The target was a DUF7683 domain-containing protein from Treponema.

Target sequence: MTRCIRYFDKISEEYVGMYELPTTISLNDLIEFLGARVPEYDPMLYYCYEIYITDRPFYERILNINLDFDKYDYFLECDA

Starting minibinder sequence: SELEPGETPAEGIAIFKKTHRYILAEMASSADDEGKAKFKEGIALLKSDDLKKEDVDFVIAVFLRYASAHGFGEANAPVIVHFLEVLKSLV

Predicted structure:
């Protein structure tokens, strides 16, 4: 099971690509960041969830890249 | 308790539709031509304001394929139940 960030072109809505989360980032790290936003029906964050511009500092830090919310929409996802 | 900000019922439906258009787009990226056409049809339905029960049944089938591809099992039953509840609210 791996977690990643998939991103989509904001205009065409086509799938563009993905970044794997670093192996140093745990589910507990994600739960701690998200806090009350973690849905009670998905405590393991198995589904896909949009990443908002207000989340930028967290995700840019752990990925060590710049995100471009003008061009893309980003989603936190979990692969088996 | 959603991961999405600013959720009224209408905003929740819009977020749901956006999320599932992107799920279809993700699945289409690795599909053969027949699968791409099917997923593009689903994307068009989720842009429509005229969803019918049969359109919702199609979206459910896409969700179940997504869940299978991403390793959803019995431990994810609450997620599946929530998703089905949202889908029922569209019609």
């Amino acid at each position: 099971m791996t977690r990643c960030i998939r991103y989509f072109d904001k205009i065409s809505e086509e799938y563009v690509g993905m970044y794997e989360l670093p192996t140093t980032i745990s589910l507990n790290d994600l739960i701690e960041f998200l806090g009350a936003r973690v849905p009670e029906y998905d405590p393991m964050l198995y589904y896909c969830y949009e990443i908002y511009i207000t989340d930028r500092p967290f995700y840019e830090r752990i990925l060590n890249i710049n995100l471009d919310f003008d061009k893309y929409d980003y989603f936190l996802e979990c692969d088996a | 308790s959603e991961l999405e900000p600013g959720e009224t019922p209408a905003e929740g439906i819009a977020i749901f539709k956006k999320t599932h258009r992107y799920i279809l787009a993700e699945m289409a990226s690795s599909a053969d031509d027949e699968g791409k056409a099917k997923f593009k049809e689903g994307i068009a339905l989720l842009k429509s304001d005229d969803l019918k029960k049969e359109d919702v049944d199609f979206v459910i089938a896409v969700f179940l394929r997504y869940a299978s591809a991403h390793g959803f099992g019995e431990a994810n039953a609450p997620v599946i139940v929530h998703f089905l509840e949202v889908l029922k609210s569209l019609v």

All structures and binding outcomes were predicted in silico, with designs judged by a model's assessment of the interface rather than by measurement.

## Round 1: P5S

Binder Pro5, a loop residue with no consistent target contact, was changed to serine. Predicted affinity was far lower than for the starting sequence, which remained the working design. The variant had no reliable pose. Contacts did not explain this, though proline may have usefully stiffened the loop.

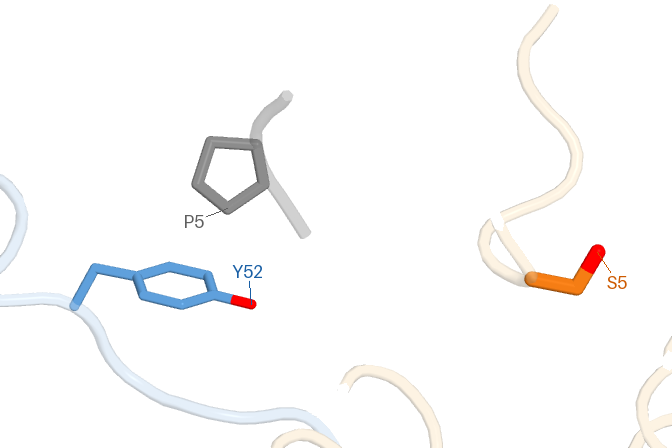
P5S overlaid on the earlier pose, with the old side chain gray, the new one orange and target Tyr52 blue. Dashes in these pictures mark polar contacts in a single prediction; only those that persist from model to model count as bonds in the text.

## Round 2: S1R and H82W

S1R replaced a loop serine that grazed target Arg37, and H82W replaced a helix 4 histidine that packed against and hydrogen-bonded to target Tyr41. Together they gave much lower predicted affinity and were dropped. The binder could not be placed confidently. Tryptophan may have fitted poorly against Tyr41, but neither substitution was tested alone.

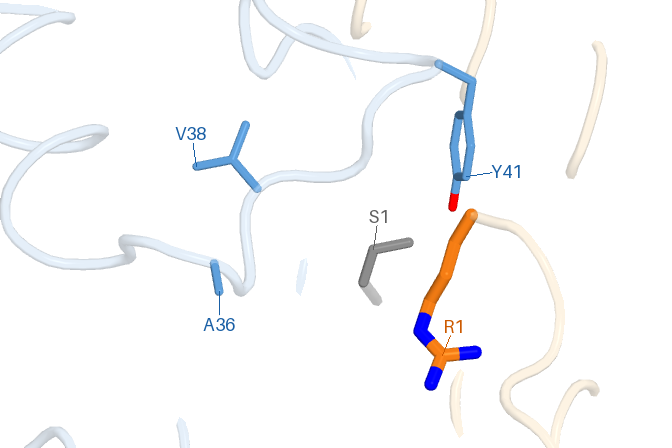
S1R overlaid on the earlier pose, near target Ala36, Val38 and Tyr41.

## Round 3: G71I and V79I

Isoleucine replaced both binder Gly71, a loop residue brushing target Ala80, and Val79, which rested on target Tyr41, Asp42 and Tyr47 from helix 4. The pair was rejected, with far lower predicted affinity. No dependable pose emerged. Lost loop flexibility or crowding at position 79 could have been responsible.

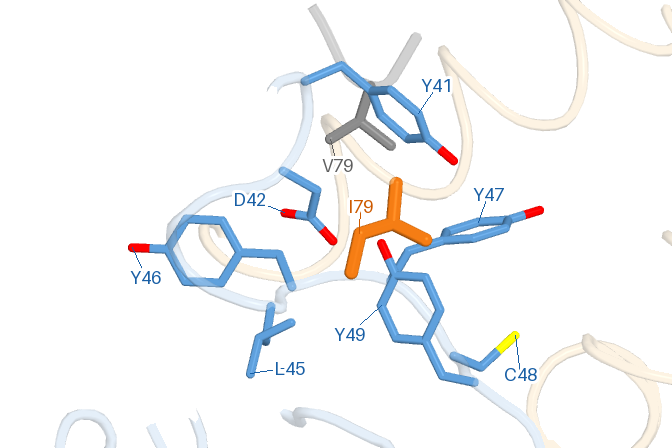
V79I overlaid on the earlier pose, among target residues including Tyr41, Asp42 and Tyr47.

## Round 4: Y66I

In binder helix 3, Tyr66 lay against target Tyr47 and Cys48. With isoleucine there, predicted affinity was much lower, so tyrosine stayed. The modelled placement became uncertain, perhaps because a short, branched side chain could not cover the same surface as the ring.

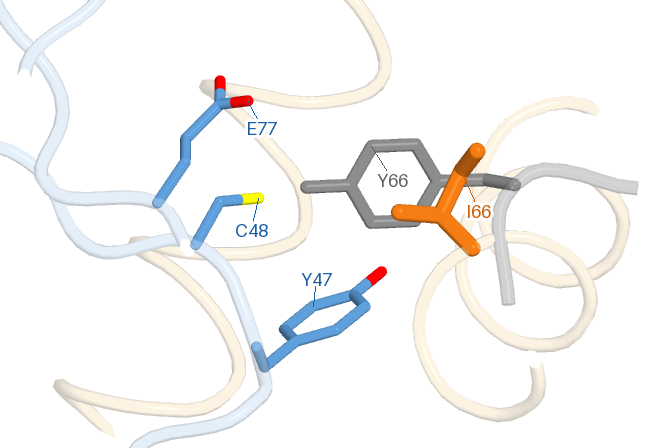
Y66I overlaid on the earlier pose, with target Tyr47, Cys48 and Glu77.

## Round 5: E2F

Phenylalanine replaced binder Glu2, a loop residue in marginal contact with target Arg37 and Tyr41. Predicted affinity came out far lower, and glutamate was retained. The complex was poorly defined, an effect those faint contacts did not explain.

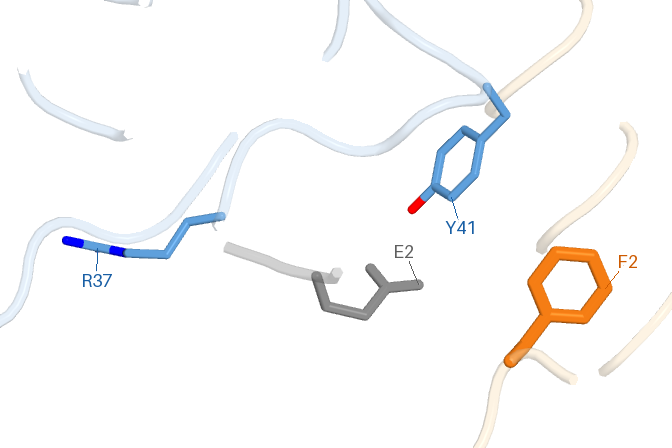
E2F overlaid on the earlier pose, beside target Arg37 and Tyr41.

## Round 6: T19P

Thr19 in binder helix 1, which packed against target Phe75, became proline. The variant had lower predicted affinity and was set aside. Proline still met Phe75, but the binder sat differently. Lacking a backbone amide hydrogen, proline may have distorted the helix.

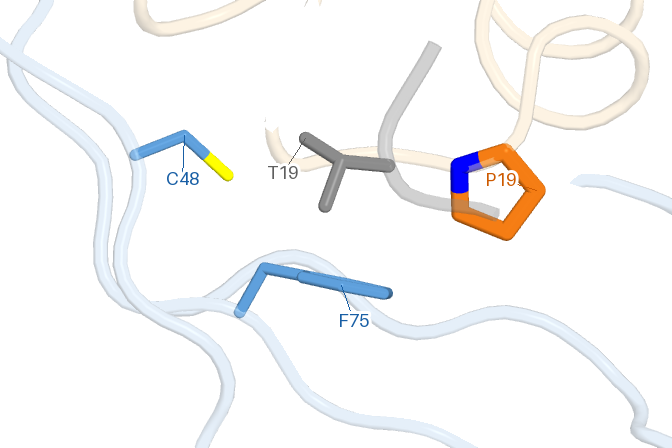
T19P with target Cys48 and Phe75.

## Round 7: V79Y

Binder Val79 in helix 4, seated against target Tyr41, Asp42 and Tyr47, was changed to tyrosine. The result was far lower predicted affinity, leaving valine in place. No convincing pose was found. The site probably had little room for a ring, consistent with the possible crowding in round 3.

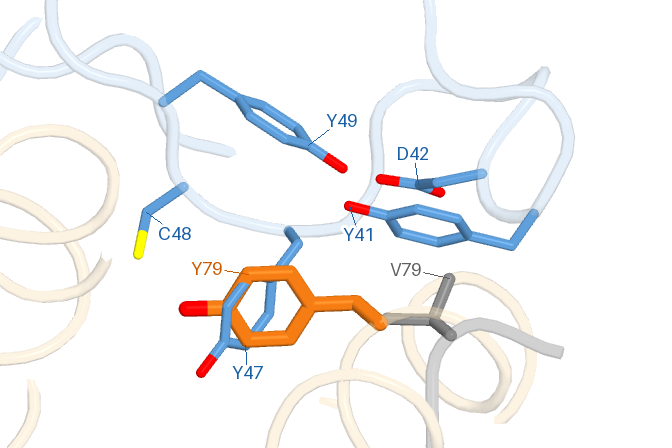
V79Y overlaid on the earlier pose, among target residues including Tyr41, Asp42 and Tyr47.

## Round 8: F83E

Glutamate replaced Phe83 of binder helix 4, which only skimmed target Tyr47. Predicted affinity was higher, and this variant became the working design.

Glu83 hydrogen-bonded to target Tyr41 and packed against Tyr41 and Tyr47. Glutamate plausibly suited these tyrosines because its carboxylate can accept a hydrogen bond while its methylene groups lie against a ring. The pose also shifted: binder Thr19 reached target Tyr47, binder Gly71 formed a backbone-to-backbone hydrogen bond with target Ala80, and binder Asn76 hydrogen-bonded to the backbone of target Cys78. These gains apparently outweighed the loss of binder Leu3's packing against target Leu34, Arg37 and Tyr49.

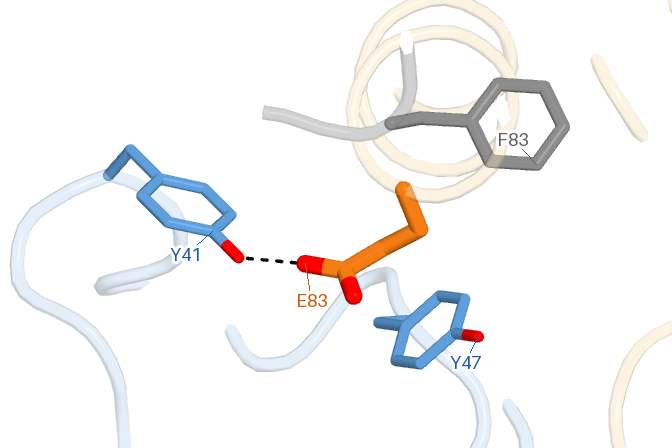
F83E with target Tyr41 and Tyr47.

## Round 9: K47L

Lys47 in binder helix 2, in light contact with target Glu13, became leucine. Predicted affinity was essentially unchanged, and lysine was kept. Leucine made similarly slight contact, suggesting that the position contributed little in this design.

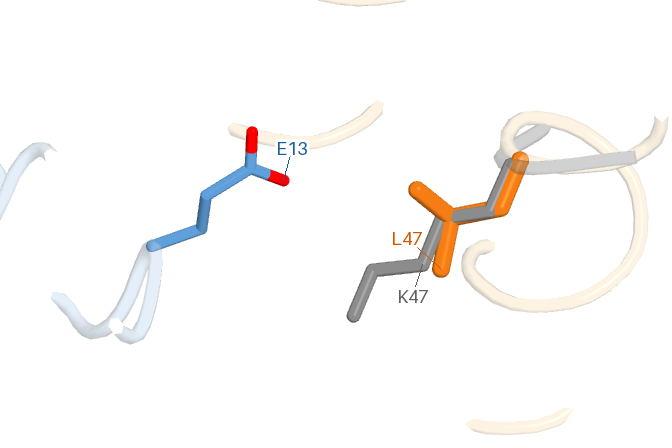
K47L beside target Glu13.

## Round 10: N76Y

Asn76 in binder helix 4 packed against target Tyr46 and hydrogen-bonded to the backbone of target Cys78. Substituting tyrosine gave lower predicted affinity, so asparagine remained. The ring contacted target Tyr46, Cys78, Asp79 and Ala80, and the hydrogen bond moved to the Asp79 backbone. Despite this broader contact, the compact amide may have fitted the target's strand better.

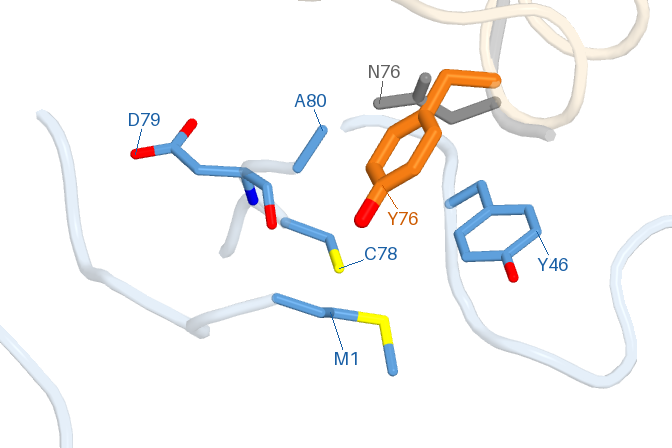
N76Y with target Met1, Tyr46, Cys78, Asp79 and Ala80.

## Round 11: S29K and G73S

S29K altered a helix 1 serine resting on target Tyr15, while G73S altered a loop glycine grazing target Ala80. Predicted affinity was lower for the pair, and neither was adopted. Both contacts persisted, but binder Glu26 no longer packed against target Arg6. Lysine may have diverted that nearby glutamate, or serine may have strained the loop; their effects were not separated.

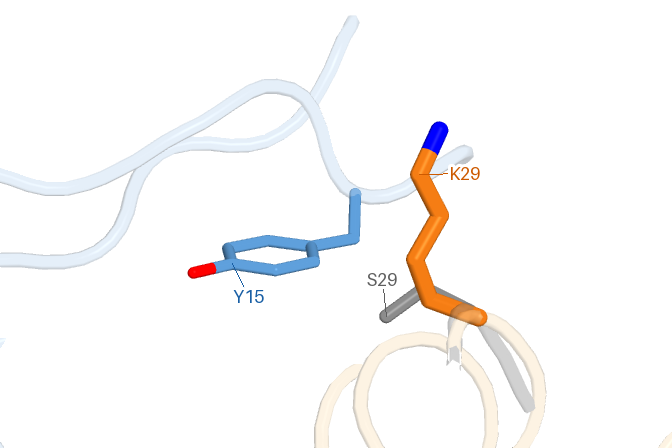
S29K beside target Tyr15.

## Round 12: R21K

Arg21 in binder helix 1, salt-bridged to target Glu13, was exchanged for lysine. This produced higher predicted affinity and was carried forward. Lys21 kept the salt bridge and also packed against Glu13. Binder Lys47 gained its own bridge to Glu13, and binder Lys18 gained packing against target Glu50 and Asp73. The slimmer cation may have let the binder settle closer to these acidic residues.

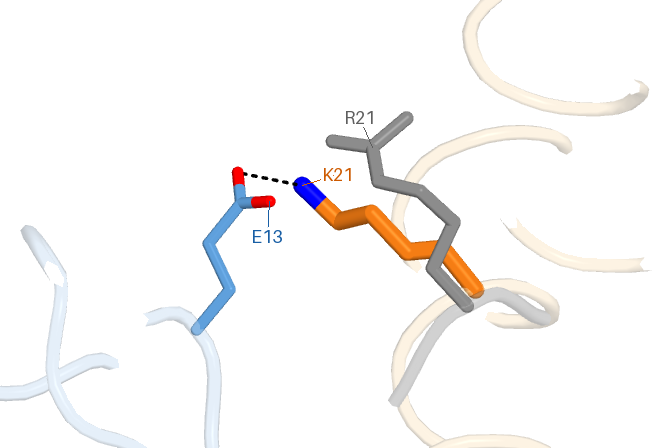
R21K beside target Glu13.

## Round 13: I80F

Phenylalanine replaced Ile80, which lay against target Tyr47 from binder helix 4. With predicted affinity about level, the working design kept isoleucine. Phe80 touched both target Tyr46 and Tyr47, but binder Gly71 and Asn76 lost their hydrogen bonds to the target backbone, and binder Val79 lost its packing against Tyr46. Gains and losses seemingly cancelled.

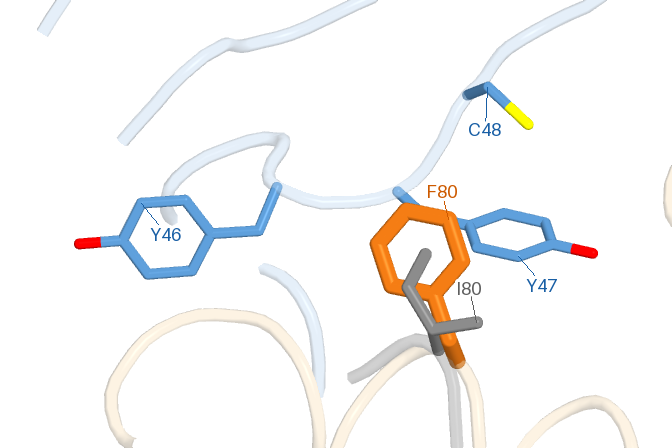
I80F with target Tyr46, Tyr47 and Cys48.

## Round 14: K18E

Lys18 in binder helix 1 packed against and formed salt bridges with target Glu50 and Asp73. Changing it to glutamate made predicted affinity far lower, and the substitution was discarded. Glu18 held no stable target contact, most likely because the two acidic residues repelled its negative charge.

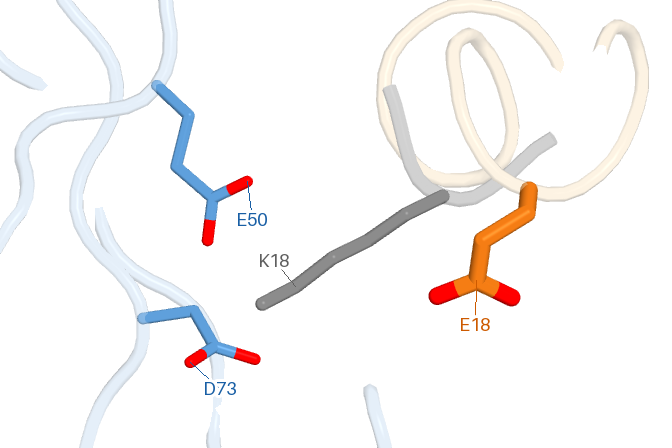
K18E with target Glu50 and Asp73.

## Round 15: F16L and E26Y

Both substitutions lay in binder helix 1. Phe16 brushed target Tyr47, while Glu26 packed against target Arg6 and Phe8, salt-bridging the arginine but sitting near the like charges of target Glu77 and Asp79. Predicted affinity was higher, and both entered the working design.

Leu16 remained peripheral, whereas Tyr26 hydrogen-bonded to target Arg6 and packed against Arg6, Phe8 and Tyr15. A neutral ring may have relieved repulsion while extending the packing, although neither substitution could be credited alone.

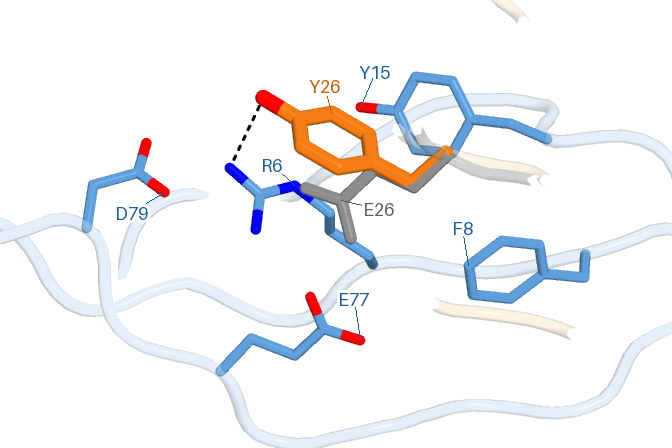
E26Y with target Arg6, Phe8, Tyr15, Glu77 and Asp79.

## Round 16: H70F and E83A

H70F replaced a helix 3 histidine that by then only grazed target Asp79. E83A shortened the helix 4 glutamate that hydrogen-bonded to target Tyr41 and packed against Tyr41 and Tyr47. Much lower predicted affinity ruled the pair out, and the pose was unreliable. Losing the Glu83 contacts was a plausible cause, but H70F may have contributed.

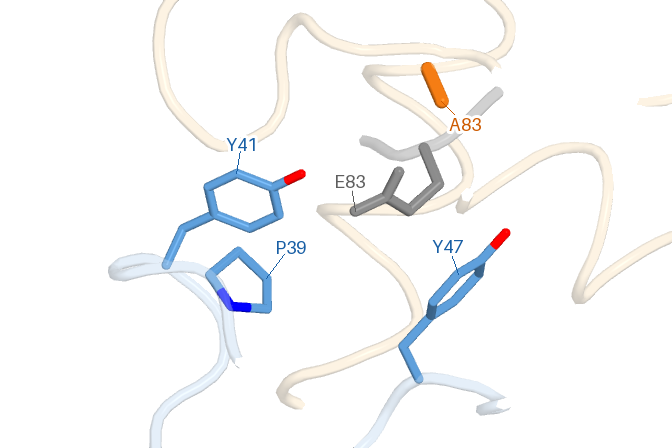
E83A overlaid on the earlier pose, with target Pro39, Tyr41 and Tyr47.

## Round 17: E2N

Binder loop residue Glu2, now without any persistent target contact, became asparagine. Predicted affinity hardly moved, and glutamate stayed. Asn2 also made no lasting contact, which probably explained the tolerance. Phenylalanine had fared much worse here, but it was bulky, hydrophobic and tested in an earlier design.

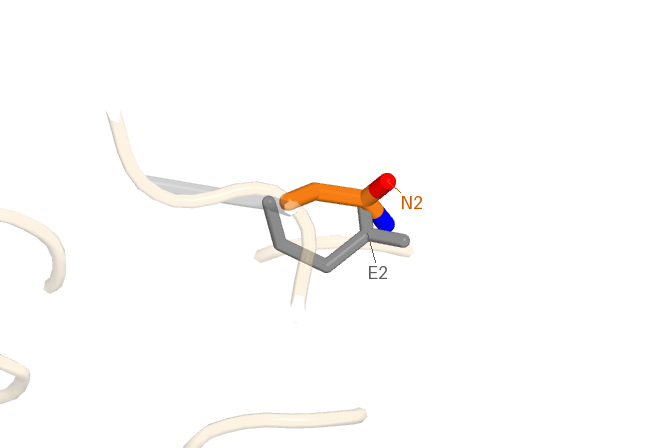
E2N, with no target residue close enough to be drawn.

## What the predictions favored

The best design carried F16L, R21K, E26Y and F83E. It had far higher predicted affinity than the start and a confidently modelled interface.

Final sequence: SELEPGETPAEGIAILKKTHKYILAYMASSADDEGKAKFKEGIALLKSDDLKKEDVDFVIAVFLRYASAHGFGEANAPVIVHELEVLKSLV

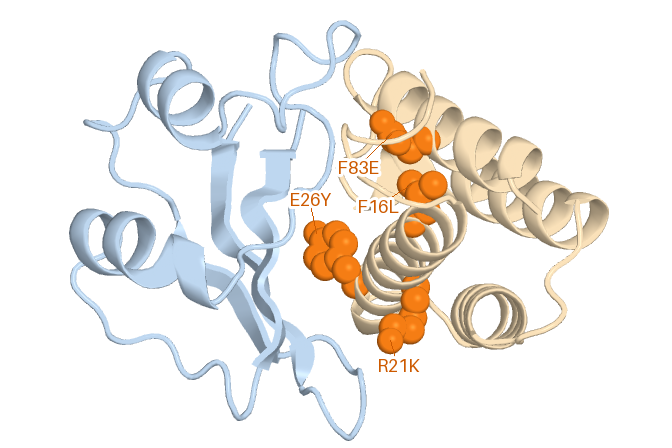
The final complex, with the target pale blue, the binder pale orange and side chains differing from the start as orange spheres.

The predictions favored an interface carried by binder helices 1 and 4. On helix 1, they preferred lysines at 18 and 21, facing target Glu50, Asp73 and Glu13. Binder Tyr22 and Tyr26 (the latter tested only alongside F16L) covered the surface around target Phe8, while binder Thr19 and His20 met target Tyr47.

On helix 4, they favored glutamate at 83 against target Tyr41 and Tyr47, a small valine at 79, and asparagine at 76, which joined binder Gly71 in hydrogen-bonding to the target backbone.

They disfavored negative charge at binder position 18, proline at 19, and bulky tyrosine at 76 or 79. P5S, E2F and Y66I were also very costly in the starting design, so positions outside the final interface could not be assumed free to change.